# Mutational analysis of a minibinder against a Priestia maturase-domain protein

The target is a group II intron maturase-specific domain-containing protein from Priestia.

Target sequence: MIKPSKDSIKKAKGKIKDTFAVMRGRPIKEIIRVLNPIIRGYGQYWKHVVSKKTFGYMDNYVFLKIRKHLRQLHPKKSWKWIRERYFKKPHHGGNDRWVLTCPLTLTNIQLLKMSWIKIERHVMVAYKNSPDDPSLKEYWERRDRKVFNSENTLDRMKLARKQGYRCTLCKHTLQNGEKVTVRNLEVATGKAAKLVHVPCIK

Starting binder sequence: DDDFFNEEYEDILQEALEDALDRIYDAFKREGALDDFQRFRDYAFGSDRFDDVMLNFARSLLTSSAADVFERLLAQ

Co-folded model of the target and the binder:
Amino acid sequence: MIKPSKDSIKKAKGKIKDTFAVMRGRPIKEIIRVLNPIIRGYGQYWKHVVSKKTFGYMDNYVFLKIRKHLRQLHPKKSWKWIRERYFKKPHHGGNDRWVLTCPLTLTNIQLLKMSWIKIERHVMVAYKNSPDDPSLKEYWERRDRKVFNSENTLDRMKLARKQGYRCTLCKHTLQNGEKVTVRNLEVATGKAAKLVHVPCIK
Amino acid sequence: DDDFFNEEYEDILQEALEDALDRIYDAFKREGALDDFQRFRDYAFGSDRFDDVMLNFARSLLTSSAADVFERLLAQ
């Protein structure tokens, strides 16, 4: 199994740093919406070559950037006040305690932790291949479809196909390594069974 | 008291914390103890003195292994 190169980790850290620099002073809702795709992209790239501990390192790096951002938003508030306002248990009920959560939105959207992305030991990816390489986008999408099909029942795959393989709640792909479940949701013709990401459930 | 929240101080603190994280991670990695790095992270997240925990841990690595420093920290 090949671990991510130090250059690949440096590139990811740089993209996260640049994102926080551009978004200085912005509300947490906007930060979460911008960061989640970035975290998901690097997590999907690395899930085939990385140990769970590398994901933990990246989650800590992201946390340090969030801490600076929140202290800049609330320069006279203690860390305890900030922590209690912005960090909650995960919506999906995992063991994490400190998940960045927007307190100002009805959906209470949460920042993805890279460590939530399932590690898939049986798939090898050369460490020089980066999520930013567009020639590999189709390769990664194909791998994610294959894993999704192997881990879900036929009935769930039928639902996913009807939905174009997109989560009804967030509109992002179902085939991204996040846990999925069936929910009965209101649609124009009544209630219909839909496949959604577990973290997207309110 | 307001000086602890000014922009220049926060930039210096951020650089020190990122350096501390890298040193702490590298120490646990060299010792083959990255599971303990995860435990340290959870301890620091829950502390009201996160900055001090990170910086003091990194400073202690000049004279002690990460395993020894963490054991002493937990014994407090």

All structures and binding effects described here are computational predictions, not measurements.

## Step 1. Binder positions 17, 21 and 35

Mutating L to G at position 17, L to F at position 21 and D to L at position 35 likely makes a far looser binder than the starting design, which remains the template. In helix 1, glycine loses light contact with target L64 and R67, and F21 no longer reaches target Y57. L35 cannot keep the salt bridge to target K53. The binder shifts and loses polar contacts along helix 1, which glycine may destabilize.

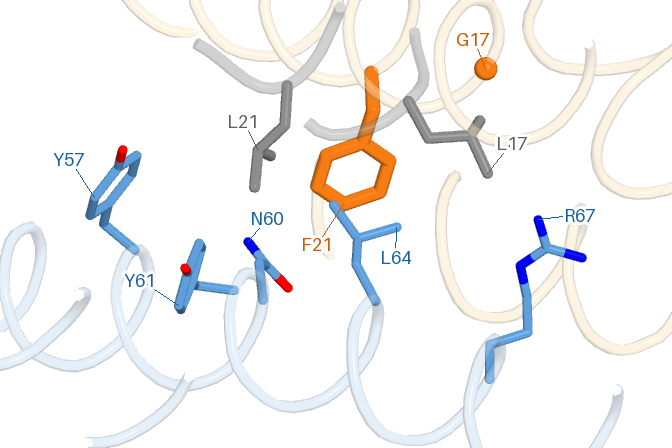
L to F at position 21 and L to G at position 17 (old side chains gray, new orange), with target Y57, N60, Y61, L64 and R67 in blue. The close-ups each come from a single predicted structure, whose polar contacts are dashed; the discussion ignores those that don't recur across predictions.

## Step 2. Binder positions 5 and 51

With F to Q at position 5 and D to T at position 51, predicted engagement of the target is essentially unchanged, and the template stays. Loop residue 5 loses its contact with target P75, and T51 only grazes target R67, formerly a salt-bridge partner. Binder E10 and L17 take up contacts with that arginine, which may compensate.

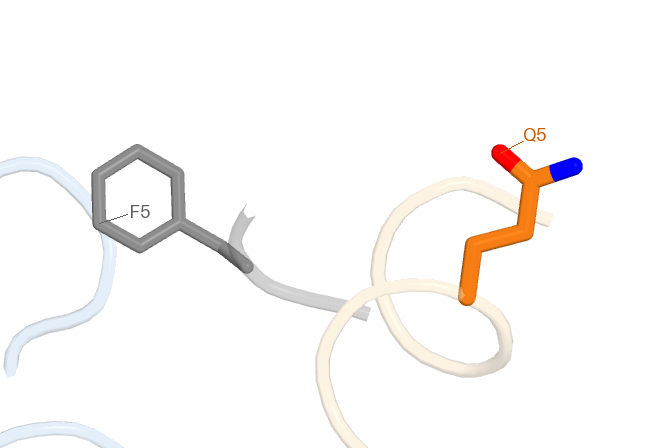
F to Q at position 5, with the old binder overlaid on the new pose and no target residue near enough to draw.

## Step 3. Binder positions 17 and 34

Changing L to Y at both positions 17 and 34 signals a large predicted loss of affinity. Y17 rests against target L64, which leucine only brushed, Y34 keeps the contact with target K53, and binder R41 gains a hydrogen bond to target N60. These contacts do not explain the loss.

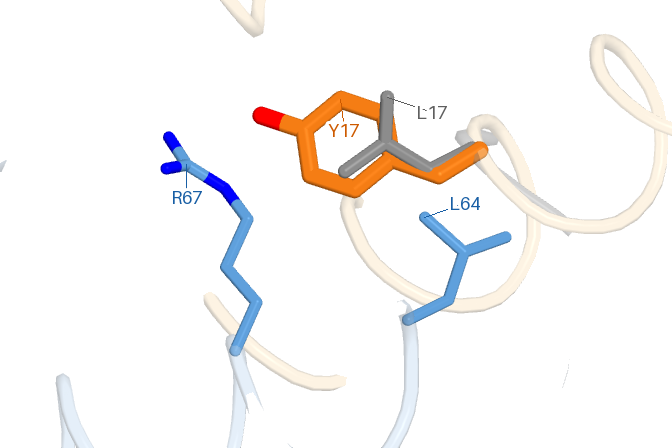
L to Y at position 17, with target L64 and R67.

## Step 4. Binder positions 14 and 38

For Q to M at position 14 and Q to H at position 38, predicted affinity is compromised. Methionine lies against target L64, K65 and K68 but cannot donate glutamine's hydrogen bond to the L64 backbone. Since residue 38 only skims target G56 in either form, the missing bond is the more plausible cause.

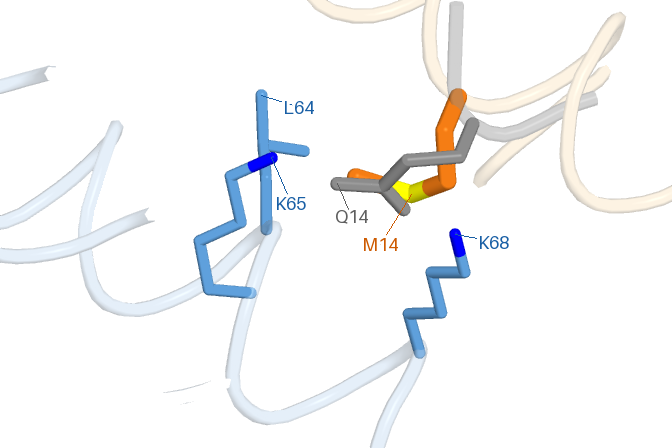
Q to M at position 14, with target L64, K65 and K68.

## Step 5. Binder positions 7, 10 and 51

Together, E to H at position 7, E to V at position 10 and D to E at position 51 are likely detrimental to binding. H7 replaces a salt bridge to target R24 with a hydrogen bond, and V10 trades one to target R71 for packing against K68 and Q72. E51 still pairs with target R67. Removing two acids opposite this basic surface probably accounts for the cost.

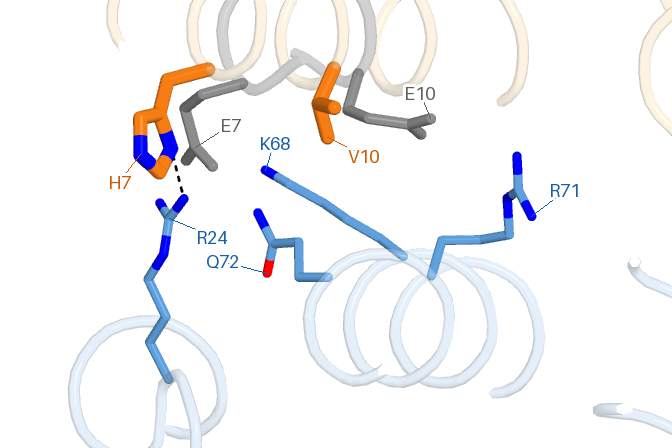
E to H at position 7 and E to V at position 10, with target R24, K68, R71 and Q72.

## Step 6. Binder positions 2, 7 and 14

Mutating D to E at position 2, E to I at position 7 and Q to E at position 14 likely gives a looser binder. Residue 2 still makes no lasting contact, and I7 gives up the salt bridge to target R24. E14 pairs with target K65 and K68 but loses the bond to the L64 backbone, while binder S47 loses its bond to target R83. The new ion pairs apparently fail to repay these losses.

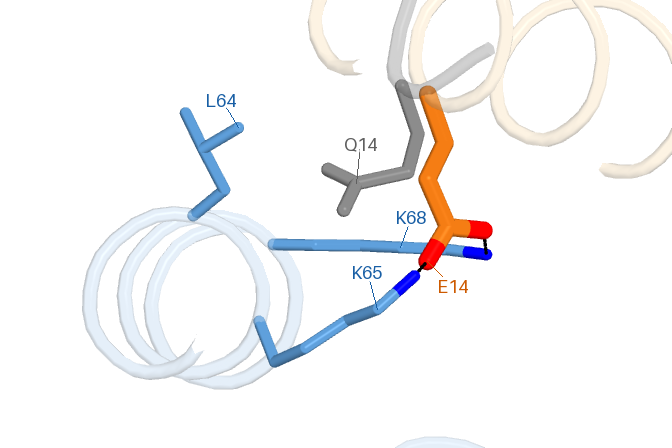
Q to E at position 14, with target L64, K65 and K68.

## Step 7. Binder positions 22 and 35

With D to A at position 22 and D to K at position 35, modelled engagement wanes. Alanine cannot keep the hydrogen bond to target Y57, and lysine puts a positive charge where an acid paired with target K53. Either lost contact could contribute.

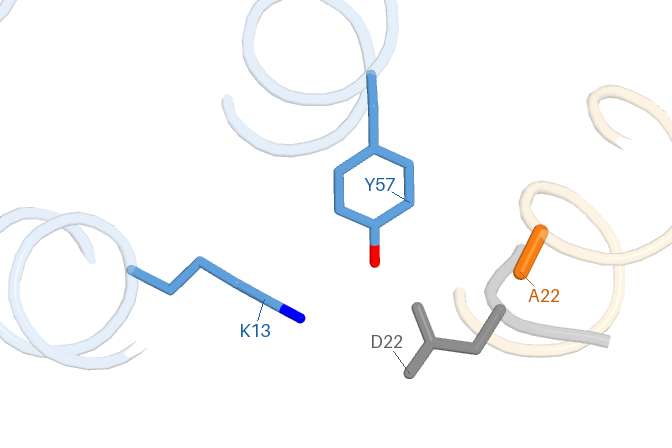
D to A at position 22, with target K13 and Y57.

## Step 8. Binder positions 14 and 18

Combining Q to W at position 14 with E to D at position 18 points to a large loss of predicted affinity. The variant cannot be placed reliably, so its contacts are unknown. Tryptophan may be too bulky where glutamine bonds to the target L64 backbone, and the shorter acid may struggle to reach target K65.

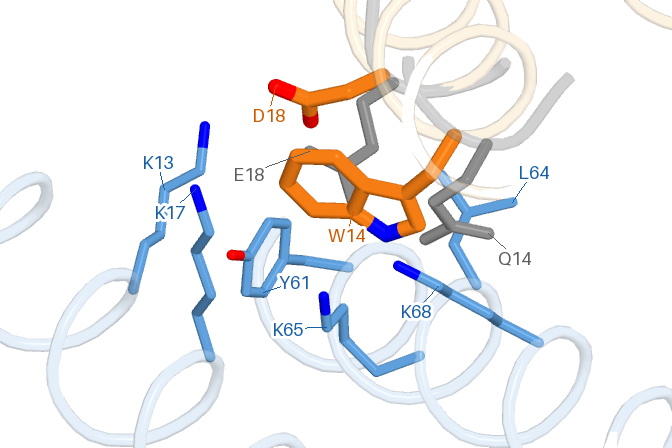
Q to W at position 14 and E to D at position 18, with target residues including Y61, L64, K65 and K68.

## Step 9. Binder positions 10 and 38

For E to D at position 10 and Q to E at position 38, predicted affinity improves, and this variant becomes the template. D10 preserves the salt bridge to target R71, while E38 loses a faint contact with target G56. The contacts offer no clear explanation, although extra negative charge may suit so basic a target.

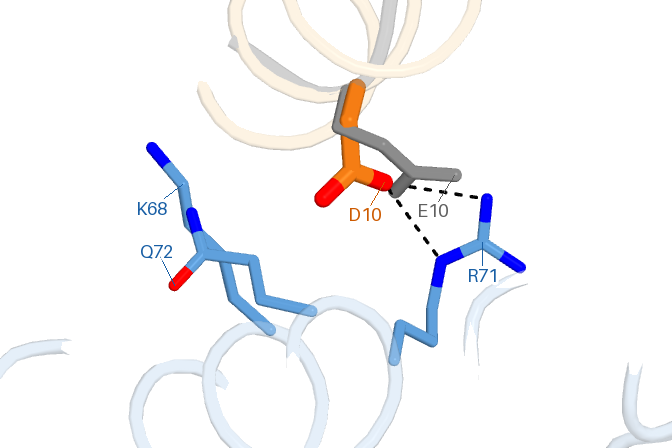
E to D at position 10, with target K68, R71 and Q72.

## Step 10. Binder positions 10 and 14

The pair D to Q at position 10 and Q to F at position 14 is likely very detrimental to binding. Neutral Q10 loses the salt bridge to target R71. F14 spreads over target Y61, L64, K65 and K68 without the backbone hydrogen bond, and binder E18 switches from target K65 to K13. Broader packing seems a poor substitute for the polar contacts.

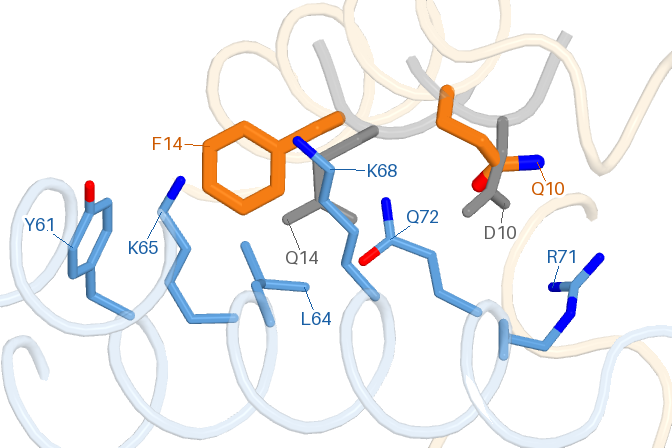
Q to F at position 14 and D to Q at position 10, with target Y61, L64, K65, K68, R71 and Q72.

## Step 11. Binder positions 25 and 46

Mutating Y to L at position 25 and G to K at position 46 likely makes a tighter binder, and both mutations enter the template. Where tyrosine met only target Y57, leucine also reaches N60, Y61 and L64. K46 keeps the backbone bond to target R83 and adds packing against W98, despite lying near the like-charged R97.

The binder shifts, exchanging the salt bridges of its E7, D10 and D11 for new polar contacts with target R24, R67 and K68. Added nonpolar contact may explain the gain, but neither mutation can be credited alone.

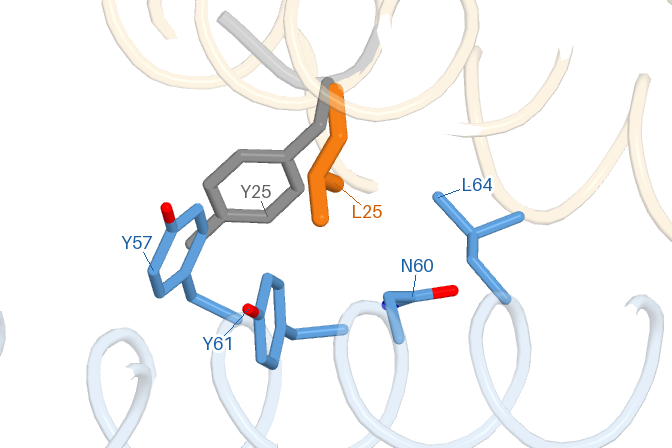
Y to L at position 25, with the old binder overlaid on the new pose beside target Y57, N60, Y61 and L64.

## Step 12. Binder positions 25, 41 and 45

With L to Y at position 25, R to M at position 41 and F to P at position 45, predicted engagement intensifies greatly, giving a new template. The restored Y25 again meets only target Y57, and M41 lies against target N60 where arginine formed a hydrogen bond. P45 covers less surface than phenylalanine but retains target F63, W79 and W98, and its backbone now bonds to W79 as well as R83.

The pose moves again, dropping the helix 1 polar contacts gained in step 11, while binder F5 meets target Q72 and P75 and binder E7 regains target R24. Proline may hold the end of helix 2 in a favorable shape, though its effect is not isolated.

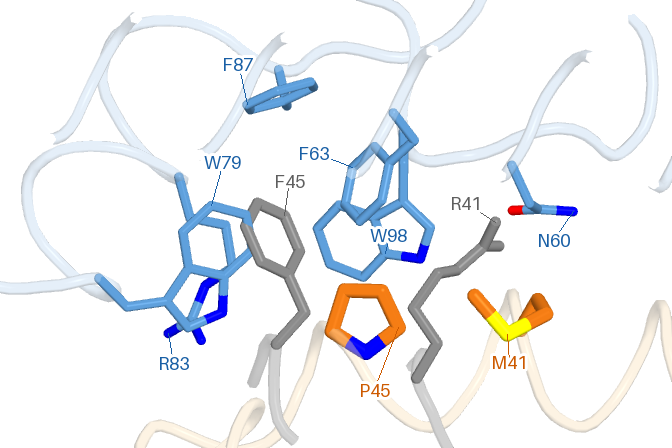
F to P at position 45 and R to M at position 41, with target N60, F63, W79, R83, F87 and W98.

## Step 13. Binder positions 14 and 51

Changing Q to I at position 14 and D to T at position 51 signals a large predicted affinity loss, with no dependable pose. Isoleucine cannot reproduce glutamine's hydrogen bonds to target L64 and R71, nor threonine the salt bridge to target R67. Because T51 is tolerated in step 2, albeit on another template, suspicion falls mainly on position 14.

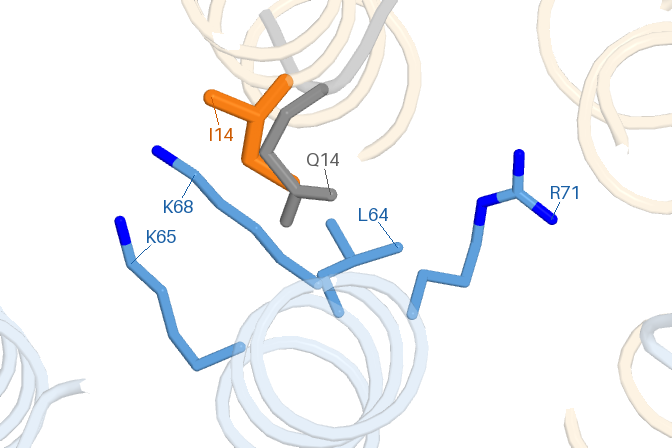
Q to I at position 14, with target L64, K65, K68 and R71.

## Step 14. Binder positions 10, 18 and 41

For D to W at position 10, E to V at position 18 and M to H at position 41, predicted affinity is severely compromised, and the binding geometry is uncertain. In the template, the two acids pair with target K68, R71 and K65, and methionine contacts target N60. Lost charge complementarity along helix 1 is a reasonable inference.

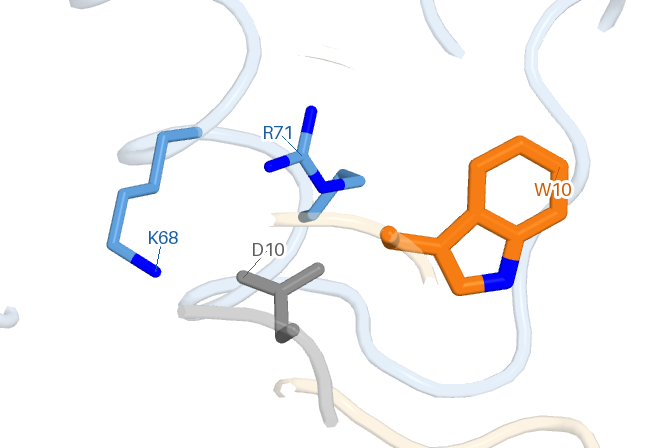
D to W at position 10, with the variant overlaid on the earlier pose beside target K68 and R71.

## Step 15. Binder positions 21 and 42

Together, L to F at position 21 and D to A at position 42 are likely detrimental to binding. F21 touches the same residues as leucine, while A42 keeps its backbone bond to target W98 but loses the salt bridge to R97. Binder D22 gains an ion pair with target K13, but binder F5 and D10 lose contacts. The missing acid or a poorer fit of the ring could be responsible.

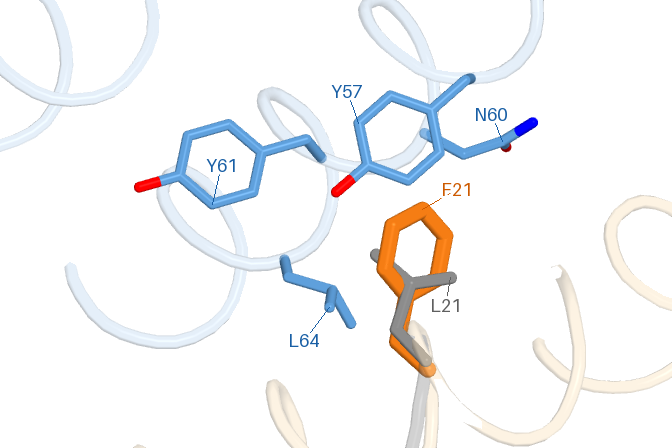
L to F at position 21, with the old binder overlaid on the new pose beside target Y57, N60, Y61 and L64.

## Step 16. Binder positions 11 and 25

Mutating D to Y at position 11 and Y to N at position 25 likely yields a much looser binder. Y11 forfeits the salt bridge to target K68 and finds no stable partner. N25 still meets target Y57, though with less nonpolar surface to offer. The binder shifts and its Q14 loses the bond to target R71, which may add to the cost.

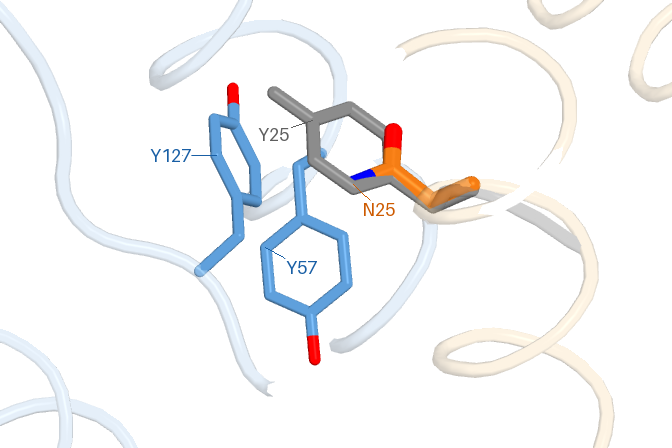
Y to N at position 25, with the old binder overlaid on the new pose beside target Y57 and Y127.

## Step 17. Binder positions 7 and 34

With E to Y at position 7 and L to W at position 34, computed engagement persists about unchanged, and the template is retained. Y7 replaces the salt bridge to target R24 with a hydrogen bond and packing that extends to Q72. W34 reaches target G56 as well as K53. These gains may offset the salt bridges lost from binder D10 to target K68 and from binder D35 to target K53.

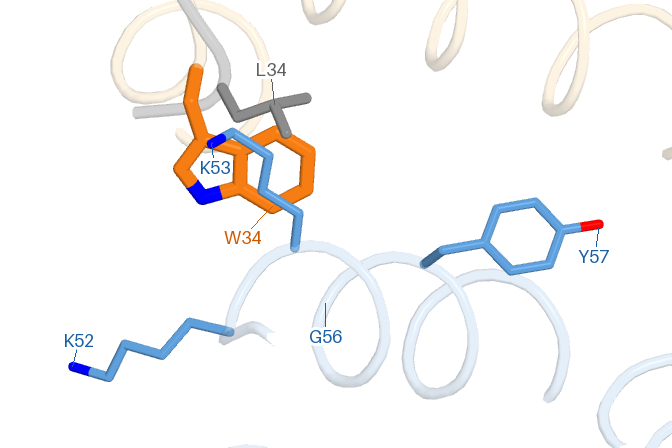
L to W at position 34, with target K52, K53, G56 and Y57.

## Step 18. Binder positions 25, 35 and 48

Combining Y to I at position 25, D to E at position 35 and D to W at position 48 points to a large predicted affinity loss. No trustworthy pose emerges. In the template, these residues respectively contact target Y57, pair with K53, and engage K80 and R83. Removing the loop's acid or placing a β-branched residue in helix 1 may matter, but the effects cannot be separated.

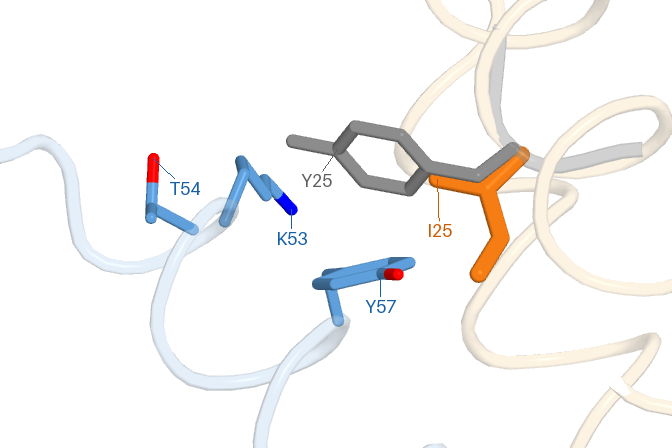
Y to I at position 25, with the variant overlaid on the earlier pose beside target K53, T54 and Y57.

## The resulting design and the target's preferences

The best design is the template from step 12, predicted to bind far more tightly than the start. It carries E to D at position 10, Q to E at position 38, R to M at position 41, F to P at position 45 and G to K at position 46.

Final binder sequence: DDDFFNEEYDDILQEALEDALDRIYDAFKREGALDDFERFMDYAPKSDRFDDVMLNFARSLLTSSAADVFERLLAQ

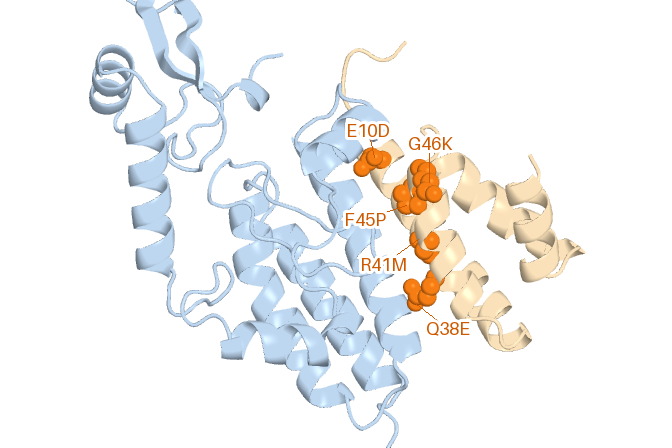
The final complex, with the target pale blue, the binder pale orange and side chains that differ from the start as orange spheres.

Because every step combines mutations, preferences at single positions remain inferences. The predictions favor binder acids facing the target's basic residues: D10 and D11 opposite K68, D10 also opposite R71, E18 opposite K65, D42 opposite R97 and D48 opposite R83. The salt bridges from binder positions 7, 35 and 51 appear more negotiable when other contacts compensate. Glutamine is favored at position 14, where it donates a hydrogen bond to the target L64 backbone; every variant replacing it has weaker predicted binding.

For packing, the predictions favor leucine at binder position 21 and tyrosine or leucine at 25, against the target surface around Y57. They also favor binder M41 beside target N60, and binder P45, K46 and F50 around the target's aromatic F63, W79 and W98, with backbone bonds to W79 and R83. They disfavor glycine or tyrosine at binder position 17, phenylalanine at 21, asparagine or isoleucine at 25, and trading the polar side chains at 10, 11, 14 and 18 for hydrophobic bulk.